The target was a CoA-binding domain-containing protein from Allomyces macrogynus.

Target sequence, possibly one domain of the protein: MASLTRQMATFFESSRFAVVGASIDKKKFGNRVLCWYIDHRKPVTPVHPKEREIEGIVAIPSLADLTGEPTDVSVSVITPPTVTKGVLEQGVAKGITKFWLQPGAEFPGWQAFADEHKVLVIAQGPCVLRDAKL

Starting nanobody, numbered sequentially along the chain: QVQLQESGGGLVQAGGSLRLSCAASGNIRSIIRMGWYRQAPGKEREFVAGIYMNGGTKYADSVKGRFTISRDNAKNTVYLQMNSLKPEDTAVYYCAVERLSPRSPFTIDTYWGQGTQVTVSS

Predicted starting complex, target first:
Amino acid sequence: MASLTRQMATFFESSRFAVVGASIDKKKFGNRVLCWYIDHRKPVTPVHPKEREIEGIVAIPSLADLTGEPTDVSVSVITPPTVTKGVLEQGVAKGITKFWLQPGAEFPGWQAFADEHKVLVIAQGPCVLRDAKL
Amino acid sequence: QVQLQESGGGLVQAGGSLRLSCAASGNIRSIIRMGWYRQAPGKEREFVAGIYMNGGTKYADSVKGRFTISRDNAKNTVYLQMNSLKPEDTAVYYCAVERLSPRSPFTIDTYWGQGTQVTVSS
Repeated sequence: MASLTRQMATFFESSRFAVVGASIDKKKFGNRVLCWYIDHRKPVTPVHPKEREIEGIVAIPSLADLTGEPTDVSVSVITPPTVTKGVLEQGVAKGITKFWLQPGAEFPGWQAFADEHKVLVIAQGPCVLRDAKL
Repeated sequence: QVQLQESGGGLVQAGGSLRLSCAASGNIRSIIRMGWYRQAPGKEREFVAGIYMNGGTKYADSVKGRFTISRDNAKNTVYLQMNSLKPEDTAVYYCAVERLSPRSPFTIDTYWGQGTQVTVSS
């Protein structure tokens, strides 16, 4: 398993980002994570099953709807554990290779999932708002 | 809980400078952002400046180029250097700290200082 520093460096090599679990509610963690990408001038797409627009950016309903090169997208995931595995399955099916499970999103077996699909999964405590180094 | 101790306010002439400080203590491990808001009499509290724990900053348009936010990681202290002060900067300035809620999944708790008065005379 690569160090957190190397995992983050790999994660931020992508030119585009997505936030699954983005929110219009400024009291939600998903809103602050989306704003973090915006405030650091990272091209970012909010992903939410129902919202059409979040923080001035057109949202998509799922990772299956992403356009462009999927190996150049890194995904922050802010969903309950019961939802997170399905999110990663959709991302992998789309060809996405880089995920960051924000605190609270981890499902049992996330590491086995990462190994099986040969994808990067940052998990188990690191938070993009605190721990990302750009 | 998080406790906030603000300092550095006061009376200053237009064109002058002040430096505000805010030290956070208590349950500080989950802090994600620190910052400053202000409230002038008869107005709503408004955002002034914020700093993420990993260093990125954001400023209200009205203070860009004049105010600088910084922090001391070791002391969990945020600073607001206010230069080229104008009478319209007169307000009570509140330190704000945001942290991940330990009680509600995927929510942010915000903690507020008691406020410090900044008065800019012409």

All structures and binding outcomes described here came from prediction, and none from measurement.

## Variant 1: positions 30 and 106

Computationally, the binder carrying S to D at position 30 and F to V at position 106 bound very unfavorably compared with the starting design, which remained the incumbent, or best design so far. In the binder's CDR3, F106 had rested against target F29, I78, T79, P80 and G104, while S30 in CDR1 had only grazed target R130. The variant could not be placed reliably on the target. Valine was probably too small to replace the ring, although the aspartate may also have contributed.

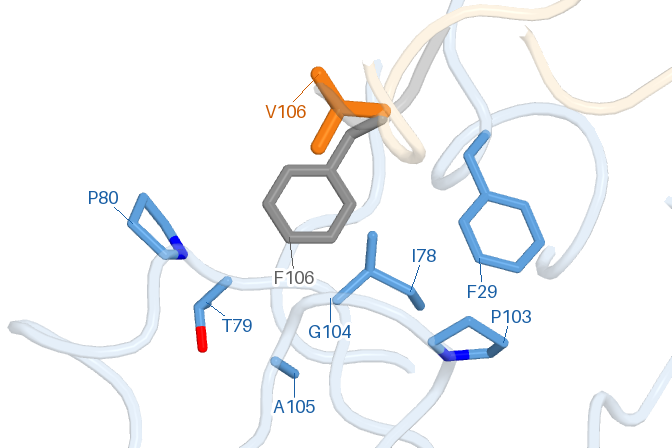
F to V at position 106, with the old side chain in gray, the new one in orange, and target residues including F29, I78 and P80 in blue. In every panel, a dashed line is a polar contact in that particular model; a bond that most other predictions lack is treated as absent in the text.

## Variant 2: position 107

For this binder, T to E at position 107 was predicted to be binding-neutral, and the edit was not kept. T107 in CDR3 had lain against target K28, and the glutamate formed a salt bridge with that lysine. Binder P105 gained contact with target G104, but other packing fell away, including that of binder F106 with target F29 and binder I108 with target K28. These losses may have cancelled the benefit of pairing the charges.

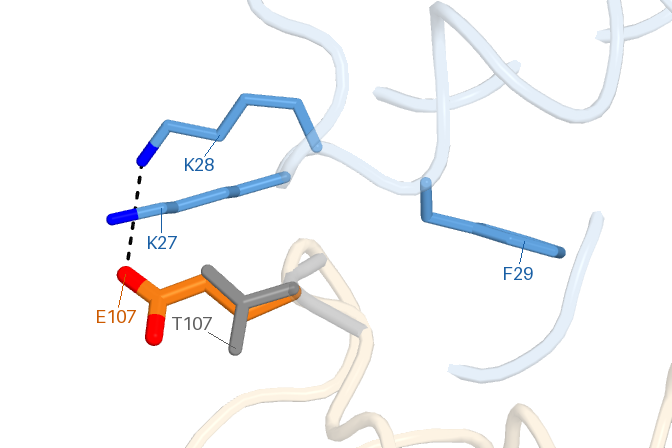
T to E at position 107, beside target K27, K28 and F29.

## Variant 3: position 100

With L to W at position 100, the modelled grip on the target was far looser than before, so the incumbent stood. L100 in CDR3 had touched target F29. The tryptophan kept that contact and also reached target P103, while elsewhere binder I108 gained packing with target K27 and binder I32 lost it with target R130. These contacts did not explain so large a setback, and they showed that touching more of the target need not improve predicted binding.

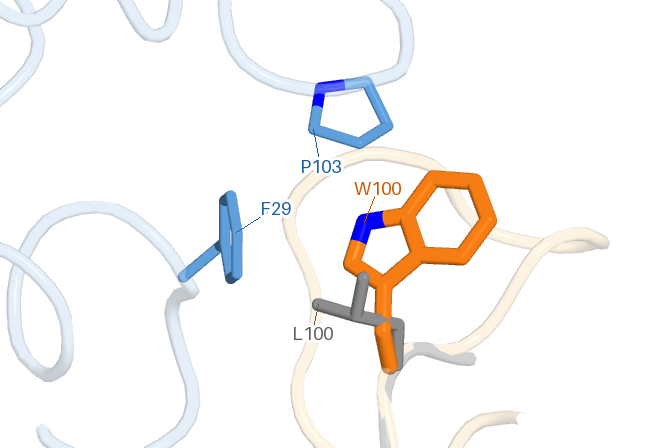
L to W at position 100, with target F29 and P103.

## Variant 4: position 58

The variant with K to R at position 58 looked, in prediction, like a better binder than the incumbent and took its place. Both side chains at this CDR2 position lay against target D39 and formed a salt bridge with it. Arginine's flat guanidinium group can meet a carboxylate with paired hydrogen bonds, which may have made it the better partner. Packing also shifted elsewhere: binder L100 reached target P103 and binder I108 reached target K27, while binder I32 parted from target R130.

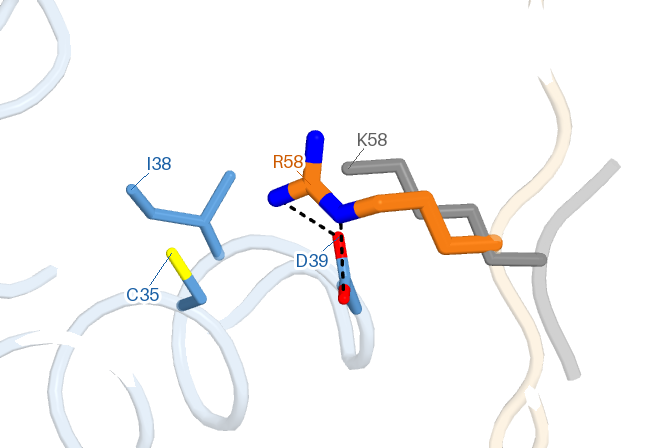
K to R at position 58, near target C35, I38 and D39.

## Variant 5: position 106

Given F to A at position 106, binding was expected to be greatly diminished, and the R58 design remained the incumbent. Alanine preserved the main-chain hydrogen bond to target F29 but gave up the ring's packing with target F29, I78, T79, P80 and G104. A new contact between binder P105 and target G104 did not make up for it. Made alone, this edit isolated the value of the phenylalanine side chain, most likely as cover for a largely nonpolar patch.

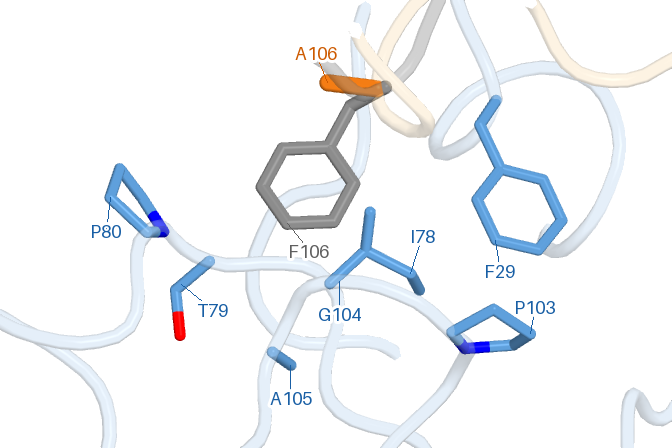
F to A at position 106, facing target F29, I78, T79, P80 and G104.

## Variant 6: positions 52 and 54

Computationally, the binder carrying Y to H at position 52 and N to R at position 54 bound much less favorably than the incumbent and was set aside. Both edits lay in CDR2. H52 kept the tyrosine's hydrogen bond to target D39 but no longer reached target R32 or L129. N54 had hydrogen-bonded to target W36 and to the backbone of target V128, L129 and A132, whereas the arginine merely skimmed the surface. Either loss could have mattered, and this variant did not separate them.

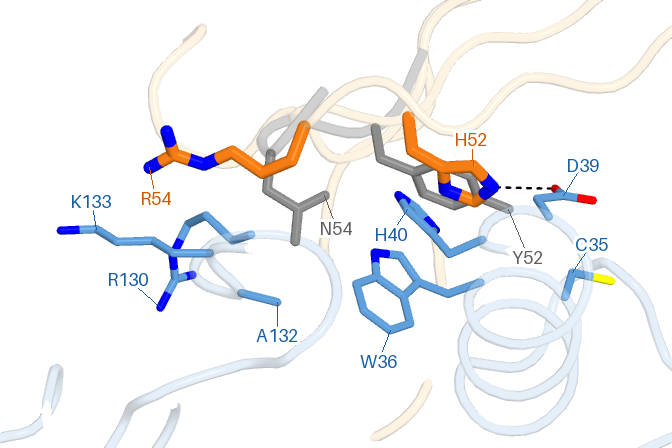
Y to H at position 52 and N to R at position 54, with target residues including W36, D39, H40 and R130.

## Variant 7: position 31

I to V at position 31 neither helped nor hindered predicted binding, and the incumbent kept its isoleucine. This CDR1 residue made only glancing contact with target R130 before and after the edit. Trimming a carbon from a branched nonpolar side chain apparently mattered little at the margin of the interface.

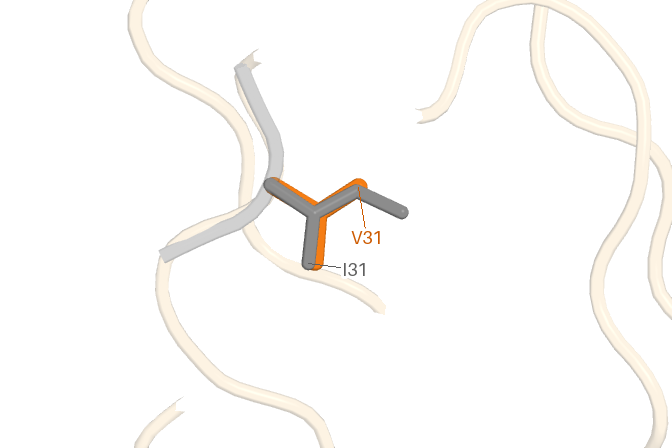
I to V at position 31, with no target residue near enough to be drawn.

## Variant 8: positions 32 and 106

With I to F at position 32 and F to S at position 106, the computed grip was much looser than before, and neither edit was retained. In CDR1, F32 kept the contact with target L129 and added target R32, while binder Y52 lost touch with both. S106 held only the main-chain hydrogen bond to target F29. A small polar side chain was a poor match for the patch that the ring had covered, and by analogy with alanine it was the likelier cause.

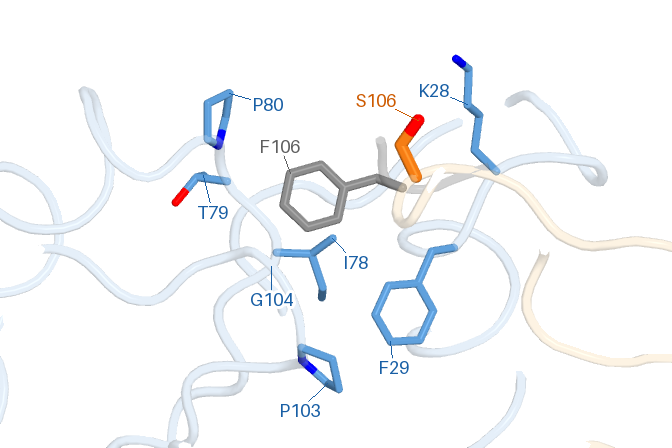
F to S at position 106, opposite target F29, I78, P80 and G104.

## Variant 9: positions 32 and 58

The variant with I to F at position 32 and R to K at position 58 looked like neither a better nor a worse binder in prediction, leaving the incumbent in place. F32 again took over contacts with target R32 and L129 from binder Y52, and K58 maintained the salt bridge to target D39. Since arginine had earlier outperformed lysine, the phenylalanine may have offset the reversion. Its tolerance here also pointed to the serine as the main liability in variant 8.

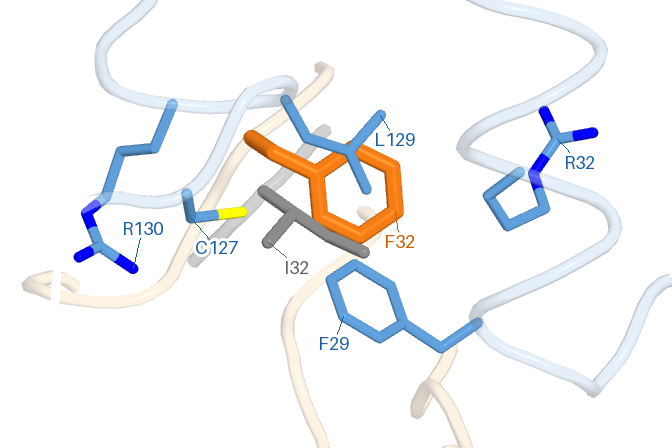
I to F at position 32, near target F29, R32 and L129.

## Variant 10: positions 52 and 58

Given Y to H at position 52 and R to Y at position 58, expected binding was sharply diminished, and the incumbent held. H52 still hydrogen-bonded to target D39, but its packing shrank to target W36 and H40. Y58 traded the salt bridge for hydrogen bonds to target H40 and the backbone of target D39. The new bonds apparently could not repay a smaller ring at one position and a lost positive charge at the other, though each edit's share was unresolved.

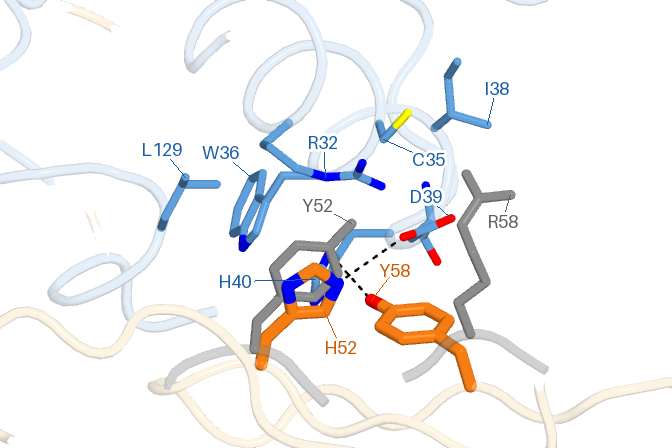
Y to H at position 52 and R to Y at position 58, around target W36, D39 and H40.

## Variant 11: positions 33 and 106

Computationally, the binder carrying R to S at position 33 and F to T at position 106 compared very unfavorably with the incumbent and was dropped. Binder R33 in CDR1 had lain against target R32, placing like charges together. Serine removed that pairing but made no lasting contact, and binder R58 now sat close to the same target arginine. T106 kept the main-chain bond to target F29 without the ring's packing. That loss could have accounted for the result and masked any effect of the serine.

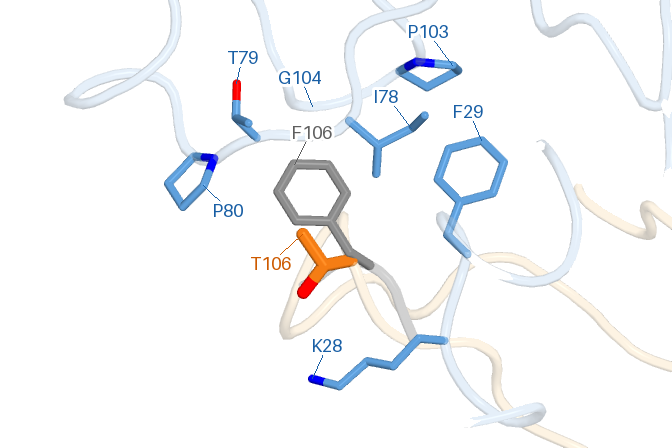
F to T at position 106, with target F29, I78, T79 and P80.

## Variant 12: positions 52 and 107

Together, Y to M at position 52 and T to D at position 107 were predicted to hinder binding severely, and both were discarded. Methionine stayed against target W36 and L129 but lost target R32, D39 and H40, having no hydroxyl with which to bond to the aspartate. Salt bridges appeared between binder D107 and target K28 and between binder R58 and target E55. Because a similar acidic edit at position 107 had been neutral, losing the tyrosine was the more plausible cause.

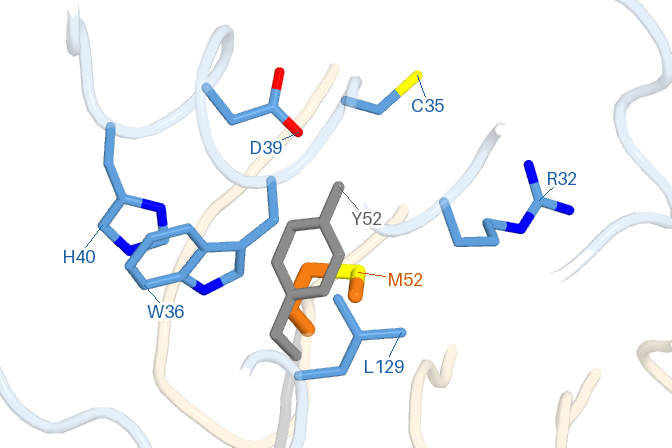
Y to M at position 52, among target W36, D39, H40 and L129.

## Variant 13: positions 52 and 108

With Y to R at position 52 and I to E at position 108, the predicted grip was far looser than before, and the incumbent stayed. No dependable binding arrangement emerged, so only the former contacts offered clues. I108 in CDR3 had nestled against target K27, K28, F29 and R32, and binder Y52 against a surface including target W36 and L129. Both edits put charge where nonpolar packing had been, which may have outweighed any attraction between the glutamate and the target's basic residues.

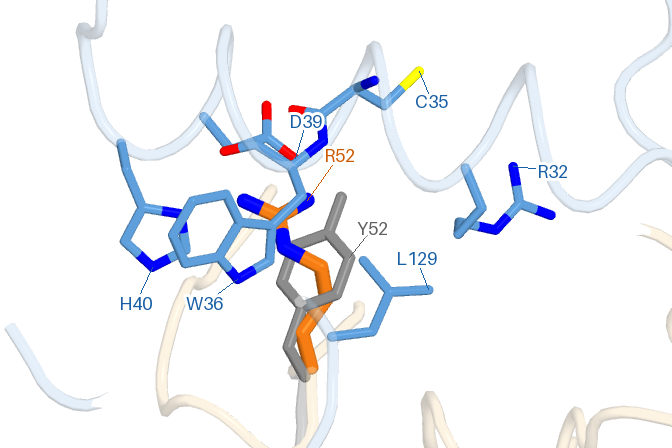
Y to R at position 52, with the variant overlaid on the earlier design's pose near target R32, W36 and D39.

## Variant 14: position 98

The variant with E to Y at position 98 looked, by computation, like a much worse binder than the incumbent and was not adopted. E98 in CDR3 had formed a salt bridge with target R32, and after the edit the binder's position on the target became uncertain. The carboxylate may have been especially useful because binder R33 brought another positive charge close to that arginine. The bulk of tyrosine could also have played a part.

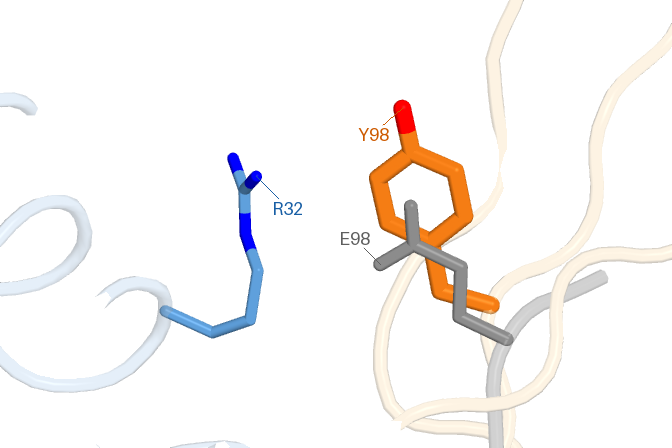
E to Y at position 98, next to target R32.

## Variant 15: position 32

Given I to A at position 32, expected binding was essentially unaltered, and the incumbent was retained. Even alanine still touched target L129. Nearby, binder Y52 lost contact with target R32 and L129, and binder N54 exchanged its hydrogen bond to target W36 for one to target H40. A large side chain therefore seemed dispensable at position 32, in contrast to position 106.

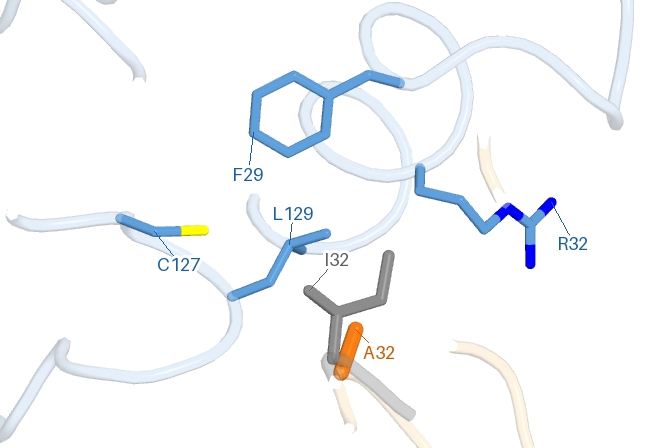
I to A at position 32, with target F29, R32, C127 and L129.

## Variant 16: position 54

Computationally, the binder carrying N to G at position 54 bound comparably to the incumbent and did not replace it. Glycine surrendered the hydrogen bonds to target W36 and the backbone of target V128, L129 and A132, leaving only faint contact in that region. The asparagine's bonds thus appeared to bring little net benefit, perhaps because polar groups must give up bonds to water in order to form them.

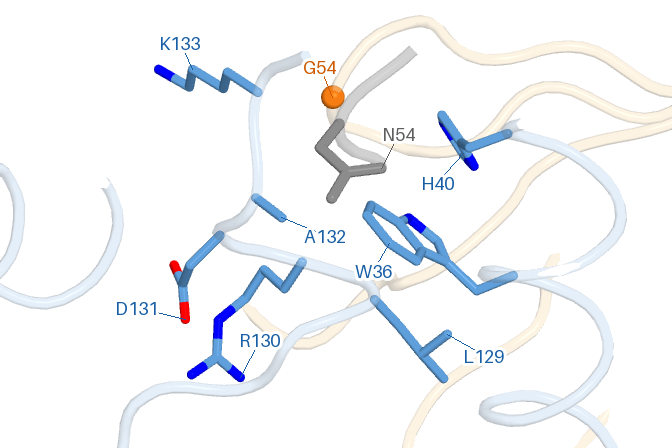
N to G at position 54, near target W36, L129, R130 and A132.

## Variant 17: positions 58 and 108

For this binder, R to K at position 58 with I to Q at position 108 strongly hindered predicted binding, and the pair was rejected. The variant yielded no trustworthy placement. Lysine had supported a defined interface in the starting design and variant 9, so suspicion fell mainly on the glutamine. Its polar amide was probably a poor substitute for isoleucine against target F29 and the neighboring K27, K28 and R32, although position 108 was never edited alone.

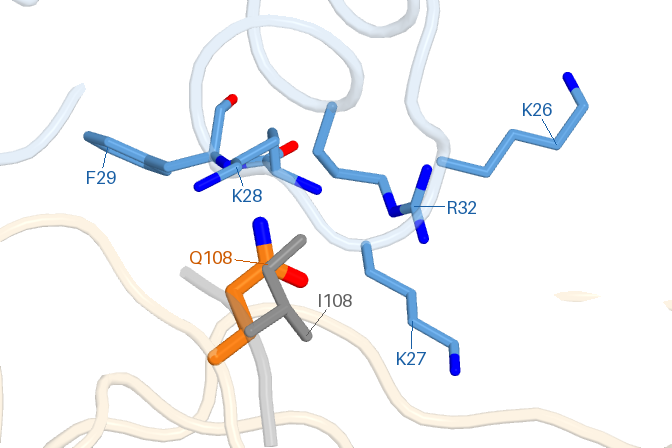
I to Q at position 108, with the variant overlaid on the earlier design's pose beside target K27, K28, F29 and R32.

## Variant 18: positions 32 and 54

With I to L at position 32 and N to H at position 54, the modelled grip was tighter than before, and this variant became the incumbent. Leucine preserved the contact with target L129. In place of the asparagine's contacts, histidine hydrogen-bonded to the backbone of target R130 and lay against target D131, A132 and K133. Elsewhere, binder Y52 parted from target R32 and binder I108 from target K28. An imidazole able both to bond and to pack may have suited this stretch, but neither edit was tested alone, so the gain belonged to the pair.

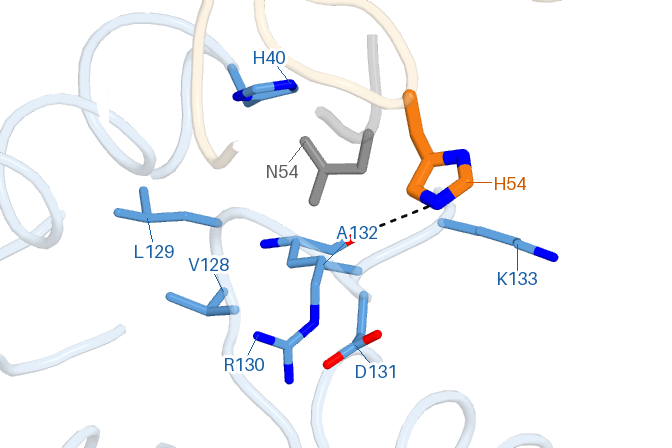
N to H at position 54, alongside target R130, D131, A132 and K133.

## The resulting design and the target's preferences

The best design overall was variant 18: QVQLQESGGGLVQAGGSLRLSCAASGNIRSILRMGWYRQAPGKEREFVAGIYMHGGTRYADSVKGRFTISRDNAKNTVYLQMNSLKPEDTAVYYCAVERLSPRSPFTIDTYWGQGTQVTVSS

It carried I to L at position 32, N to H at position 54 and K to R at position 58. It was predicted to bind far better than the starting nanobody, and its interface was modelled with confidence.

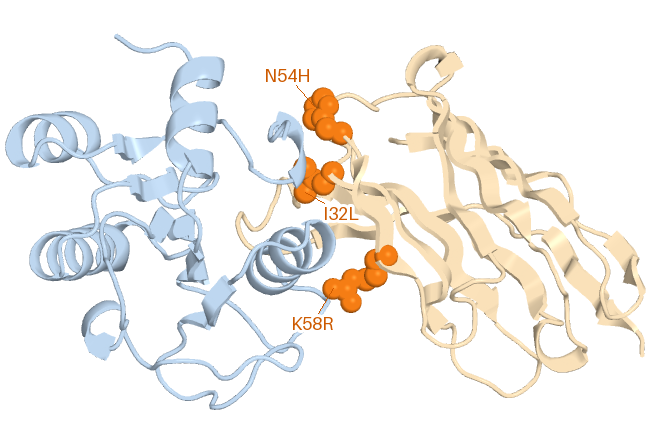
The whole final complex, with the target in pale blue, the binder in pale orange, and the side chains that differ from the start as orange spheres.

In CDR3, the predictions favored nonpolar side chains around target F29, supported by main-chain hydrogen bonds to target K27 and F29. Position 106 called for phenylalanine over target I78, T79, P80 and G104, and every variant with a smaller residue there fared far worse. Position 108 appeared to want isoleucine over polar or charged residues, on the evidence of paired edits. Position 100 preferred leucine to tryptophan, and position 98 preferred glutamate, paired with target R32, to tyrosine.

In CDR2, the predictions favored tyrosine at position 52, lying against target W36 and bonding to target D39, though its replacements always came with another edit. Arginine at position 58 was the preferred charged partner for that aspartate. There was more latitude at binder positions 31, 32, 54 and 107, where the best combination found joined L32 with H54. The edits to avoid were those that removed the aromatic anchors, gave up the salt bridges to target R32 and D39, or put polar groups in place of the packing around target F29.